# Editing a minibinder against a DinB-like protein

Our target was a DinB-like domain-containing protein from Dehalogenimonas.

Target sequence: MNSLKKKLLLDSFVAAPDQLESALKSIDLKIVDWKPGQGEWSVRQVVFHVVDGEANYYLRIRKAIAEPGGTVIAYDQNKWTDHFDYPGRSIEEGLRLFRLLRTSTYQLMAQLPDSAWANTVQHSERGTLTLENLLNGTESHVLEHLRQIQDNVTRFANR

Starting minibinder: DDDDDFSEDELEDKIAALTKVMVQFAIDNGIDFIAALDAFEELDGDAGDDSPAGQIRRIRRFARILLEGFEESGSLSEEAVEVLKEIIQ

A model of the two together, with the target as the first chain:
């Protein structure tokens, strides 16, 4: 990963809490718990999936930094969404948690030597992942779900 | 009028501006942000100037590519176009 690409990626990483907050501030409460279709998530469910996903990446990234070669565990996002009461949770609390998780992780990553980005972990389902792979994963994940939130709003308006 | 324009602060400002545009462009158009960064890296494949000035030139080049490629299609918001033009200056 070249130096400039890394800077752009880390800047996107640390900006994501503001992006998520901005996307959610304009959403009508009628939309937040609306489901677009069978088996699809509401905005609130997407938010808490993003929060719980970030908590998983928080641990994986720290493992890659401090315990390279260590094992990280897959989780079943659908079982977490089904089992936990995401619709009963506060969006504002979720945003605060997401921001703390991401800001804390950013402070670790921003100070790393270039060699650390090749550190690996062993993922129970995906095999060997570098720290760079983990950072890429966090950004693909959150940005895809920001788009999903935007799509839910549009689909509600066109329902 | 002094050398502050080539400082690391200017580089950080341009990085933040380009990142905001690229992220919103990727979200609005359903584009994978990592794939967009990989395309940017390919344009920069053998460029070796890691100085702030060199990185600013690379950011300007990418901003120009985004404007030339997407301004007419309406894929860029008015705000994104203004930010990209400012980055190029």

Every structure here was modelled and every effect on binding was predicted from those models, so nothing was measured.

## I15L and I34L

The first mutant combined I15L and I34L, and it was predicted to bind worse than the start. On the binder's first helix, I15 had rested against target L4, K7, L8 and D11, and leucine lost D11. On the second helix, position 34 still met target N136. Leucine only moves isoleucine's branch, so shape probably mattered, though we could not tell at which site.

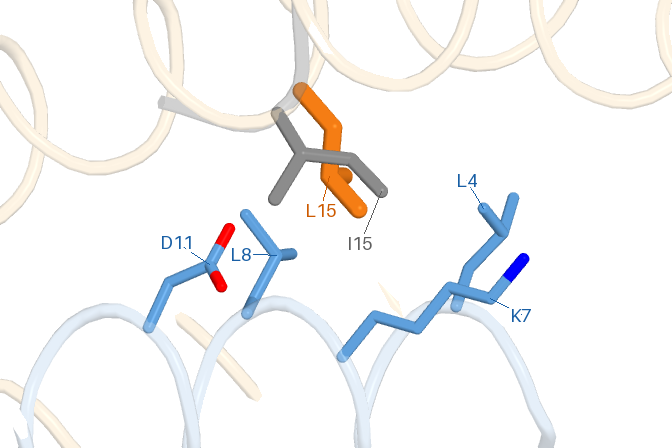
I15L beside target L4, K7, L8 and D11, with the old side chain gray, the new one orange and target residues blue. Only one of the repeated predictions is pictured each time, with dashes for its possible hydrogen bonds; some don't hold up in repeat predictions, and the text doesn't count them.

## F33V

F33V ranked lower than the start. The phenylalanine, on the second helix, had reached target S12 and L143, while valine reached only L143. Binder I15 and R58 also lost touch with target L4. The large ring apparently filled space that valine could not.

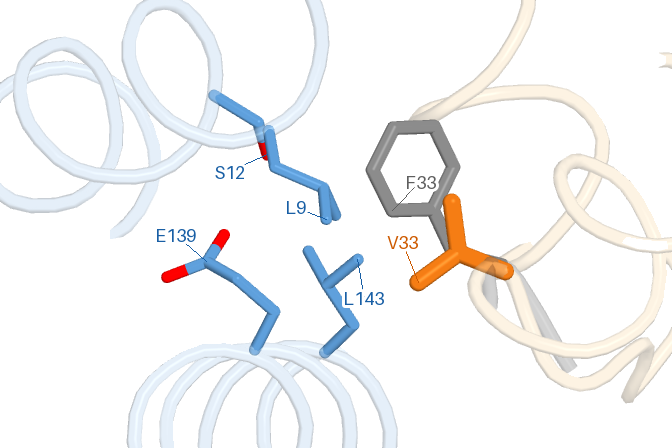
F33V with target L9, S12, E139 and L143.

## I34R

With I34R, the modelled interface deteriorated sharply. Yet arginine still lay against target N136, and binder D32 gained a hydrogen bond to target S140, so the contacts did not explain the drop. Perhaps a long, charged side chain was hard to accommodate here.

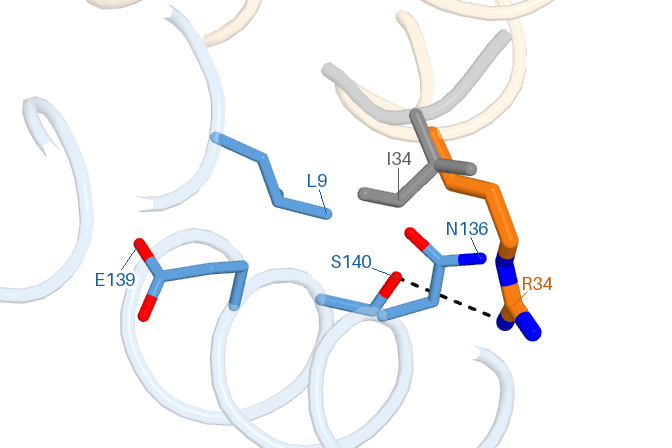
I34R among target L9, N136, E139 and S140.

## I34E and L37R

Pairing I34E with L37R gave a mutant predicted to bind far worse. On the second helix, I34 had met target N136, and L37 had nestled against target K5, L8 and L9. The mutant could not be placed reliably, leaving no new contacts to read. Burying charges where hydrophobic side chains had been was a plausible cost, but either edit could have been responsible.

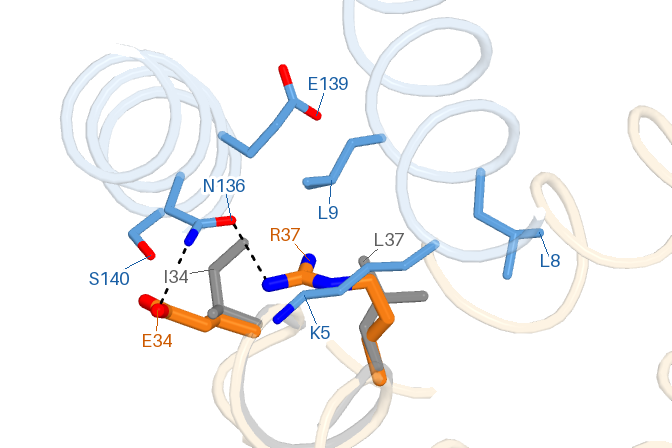
L37R and I34E with target K5, L8, L9, N136, E139 and S140.

## N29T

N29T improved the modelled interface. This first-helix asparagine had made no lasting contact with the target, and threonine only grazed target R147. Next door, however, binder I27 and D28 both gained backbone hydrogen bonds to R147. The benefit may therefore have been indirect, through the positioning of the nearby backbone. This mutant became the running best, and N29T was carried forward.

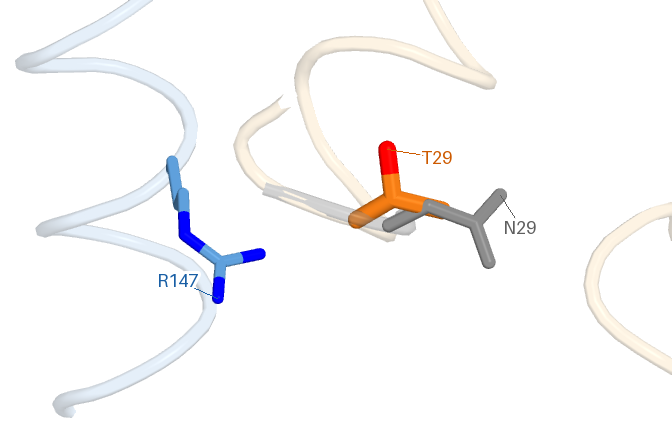
N29T next to target R147.

## I15R and D28P

Together, I15R and D28P ranked far below the running best. Binder I15 had touched target K7, L8 and D11, whereas arginine kept only K7, bringing two positive charges close. Further along the first helix, proline lost D28's hydrogen bonds to target R147 and Q150, and binder I27 lost its backbone bond to R147. New contacts from binder M22 and V23 did not compensate. Charge repulsion and a proline-distorted helix were both reasonable suspects.

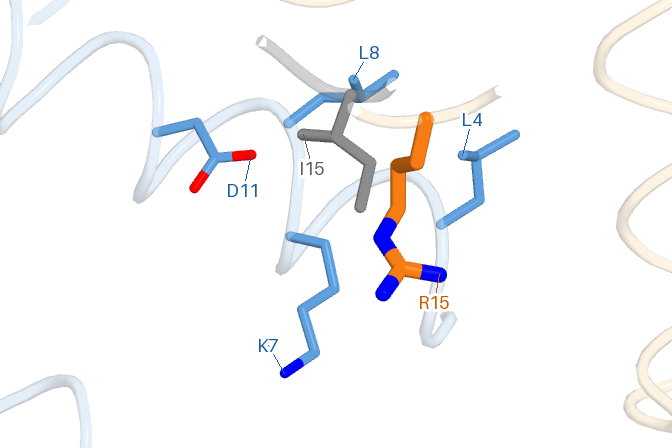
I15R with target L4, K7, L8 and D11.

## I27A and F33Y

The mutant carrying I27A and F33Y was predicted to bind much worse. On the first helix, I27 had covered target L143, L146 and R147, with a backbone hydrogen bond to R147; alanine merely brushed that arginine. Tyrosine at binder position 33 kept target L143 and hydrogen-bonded to S12, but lost L9. Reduced hydrophobic packing seemed the likely cause, with each edit's share unknown.

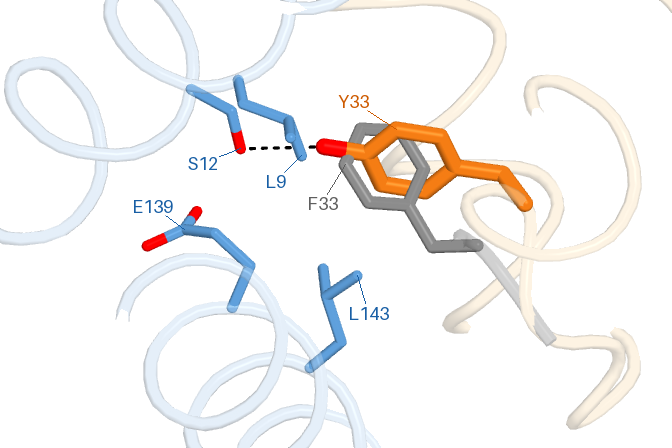
F33Y beside target L9, S12, E139 and L143.

## E12D

E12D left the ranking essentially unchanged. Neither acid made steady contact with the target from this first-helix position, so shortening the side chain while keeping its charge presumably disturbed little. The edit was not kept.

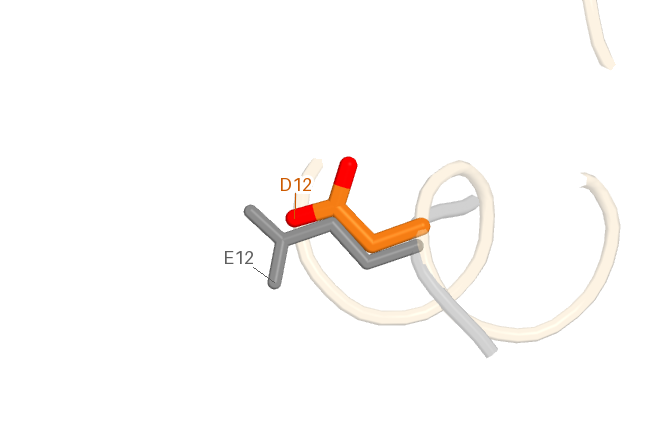
E12D, with no target residue near enough to be drawn.

## T19S

T19S was predicted to bind about as well as the running best. Threonine, on the first helix, had leaned on target D11 and S12. Serine gave up S12 but stayed against D11 and formed a hydrogen bond with it. That looked like an even trade, and the running best kept T19.

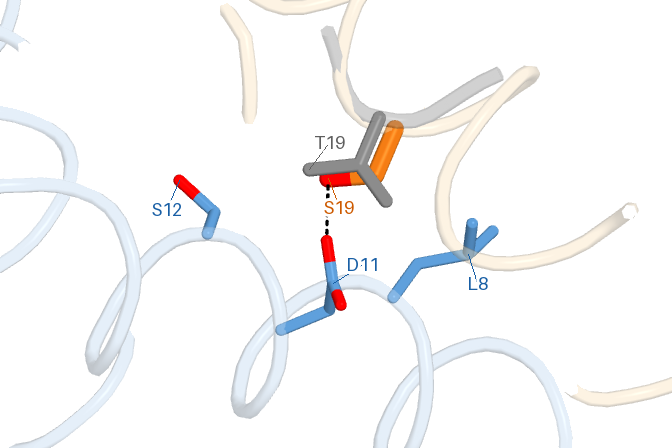
T19S with target L8, D11 and S12.

## I34V and E41L

With I34V and E41L, both on the second helix, the mutant ranked higher. Valine preserved the contact with target N136. Binder E41 had only skimmed target K5, while leucine settled against both N2 and K5, plausibly using the hydrocarbon part of the lysine. Binder D32 gained a hydrogen bond to target S140, although binder F40 lost target L4 and binder Q55 lost its bond to target K7. Neither edit was tested alone, so the credit went to the pair. Both joined N29T in the running best.

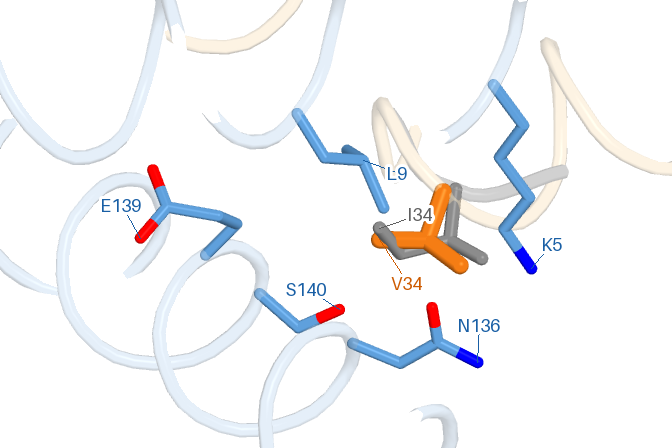
I34V among target K5, L9, N136, E139 and S140.

## D32I and L37F

D32I with L37F made the modelled interface much worse. In a binder loop, isoleucine lacked the polar group that D32 had offered target S140. At binder position 37, phenylalanine touched target L4, K5 and L8, giving up leucine's contact with L9. Binder F33 also lost target S12 and L143, and binder L41 lost target K5. The bulkier ring may have displaced the second helix, though the missing hydrogen bond could also have mattered.

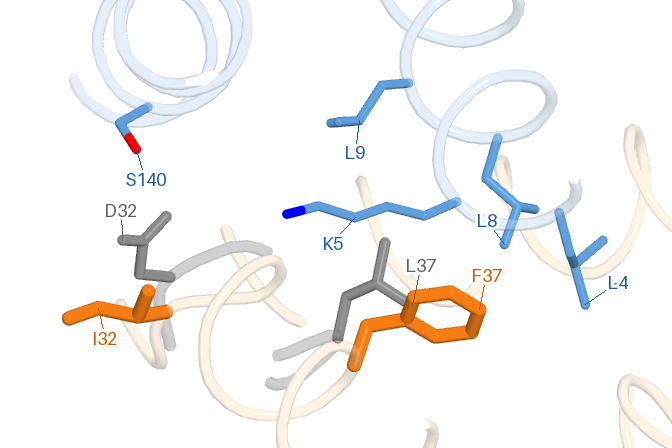
L37F and D32I with target L4, K5, L8, L9 and S140.

## V23A and I59H

Predicted binding fell steeply with V23A and I59H. On the first helix, V23 had spanned target Q19 and L143, and alanine retained only L143. Binder T19 also lost the hydrogen bond it made to target D11 in the running best. On the third helix, histidine still met target L4, but was a more polar partner than isoleucine. Either edit could have weakened the hydrophobic fit.

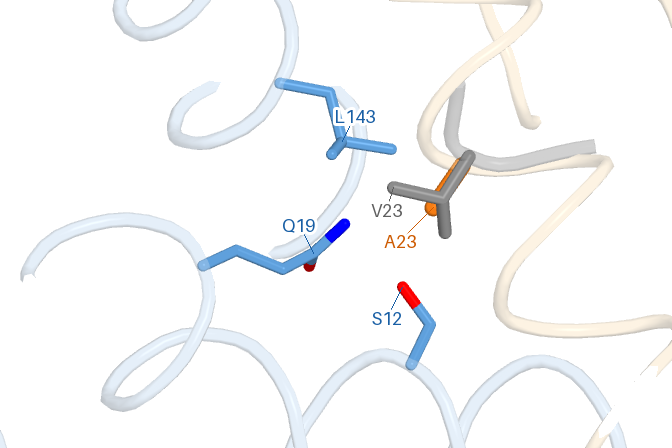
V23A near target S12, Q19 and L143.

## T19S and D50E

The combination of T19S and D50E ranked about level with the running best and was not adopted. Serine kept the hydrogen bond to target D11 while losing S12. In a binder loop, either acid at position 50 scarcely reached target S3, so the extra length seemed to offer little.

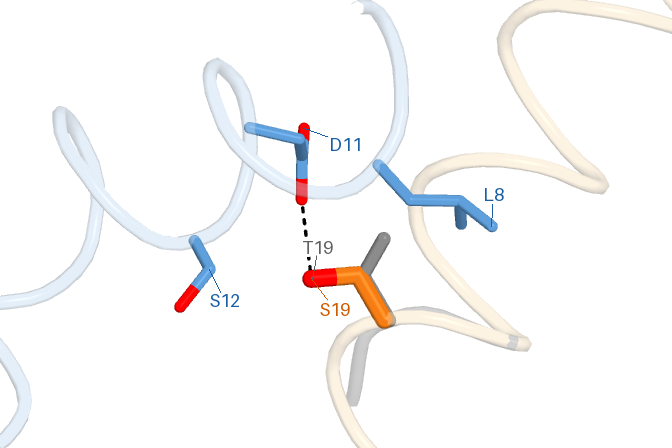
T19S beside target L8, D11 and S12.

## T19S with V34 and L41 in place

T19S alone, on the updated running best, made no appreciable difference to predicted binding. Again the bond to target D11 survived and the contact with S12 disappeared, suggesting that threonine's methyl group was dispensable. The running best stayed as it was.

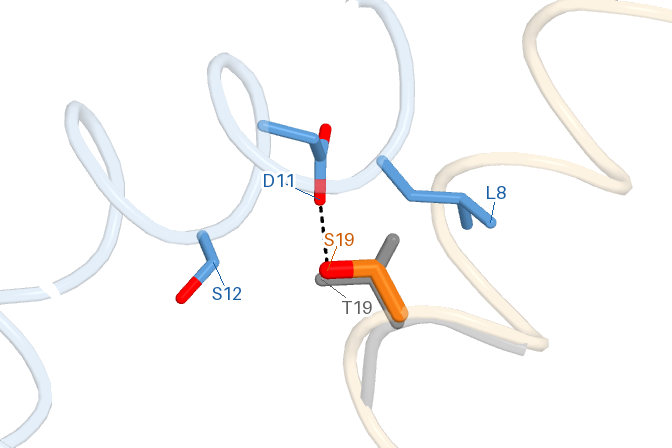
T19S and the target residues L8, D11 and S12.

## V34A and R58D

After V34A and R58D, the modelled interface was about as good as before. Alanine still touched target N136, while aspartate, on the third helix, kept little of R58's contact with target L4. Binder Q55 regained its hydrogen bond to target K7, and binder V23 exchanged target L143 for S12. Gains and losses may have cancelled, and neither edit was carried forward.

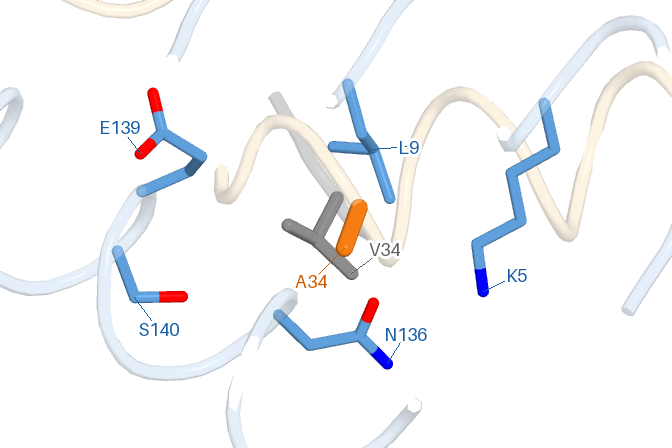
V34A with target K5, L9, N136, E139 and S140.

## D28W and D38S

The mutant with D28W and D38S ranked lower. Tryptophan lost D28's backbone hydrogen bond to target R147, and on the second helix, serine replaced D38's salt bridge to target K5 with a hydrogen bond. Binder V34 gained target L9 and E139, but binder I27 lost target L143 and L146, and binder F33 lost target L9. The missing charge pair or the disturbed packing could each have contributed.

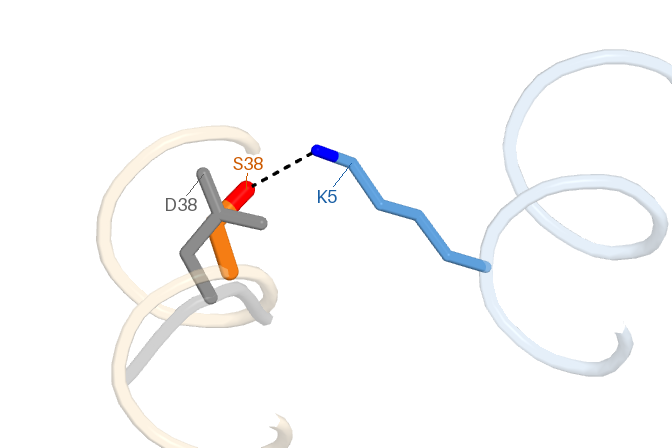
D38S next to target K5.

## The design with N29T, I34V and E41L

The overall best carried N29T, I34V and E41L. It was predicted to bind better than the start, and its interface was modelled with confidence.

Final sequence: DDDDDFSEDELEDKIAALTKVMVQFAIDTGIDFVAALDAFLELDGDAGDDSPAGQIRRIRRFARILLEGFEESGSLSEEAVEVLKEIIQ

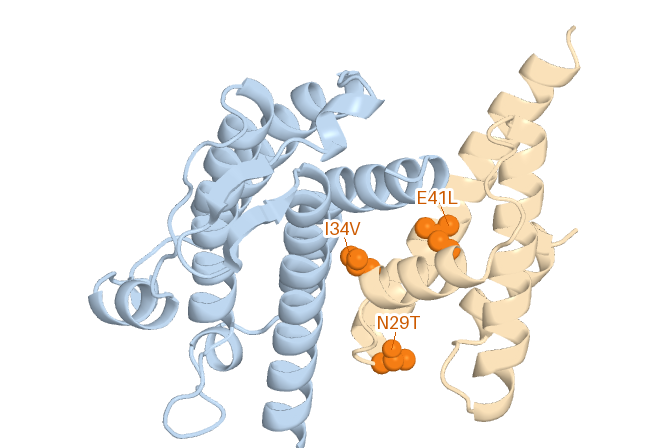
The whole final complex, with the target pale blue, the binder pale orange and side chains that differ from the start as orange spheres.

## What this target wanted from a binder

So what did the predictions favor? Mostly, they favored well-fitted hydrophobic side chains. Binder V23, I27 and F33 gathered around target L143, binder L37 covered target L8 and L9, binder I59 met target L4, and binder I15 and L41 lay against the target's lysines. The case for a large ring at 33 came from a single edit, while the others rested on paired edits.

Around that packing, the favored design linked binder D38 to target K5, binder D32 to target S140, and the binder backbone at 27 and 28 to target R147, apparently helped by threonine at 29. Threonine and serine served about equally at binder position 19, and compact, nonpolar residues seemed to suit 34.

The predictions argued against valine at binder position 33 and arginine at 34. Less certainly, because the edits came in pairs, they disfavored positive charge at 15, charge or extra bulk at 37, alanine at 23 or 27, proline or tryptophan at 28, histidine at 59, and removal of the aspartates at 32 and 38.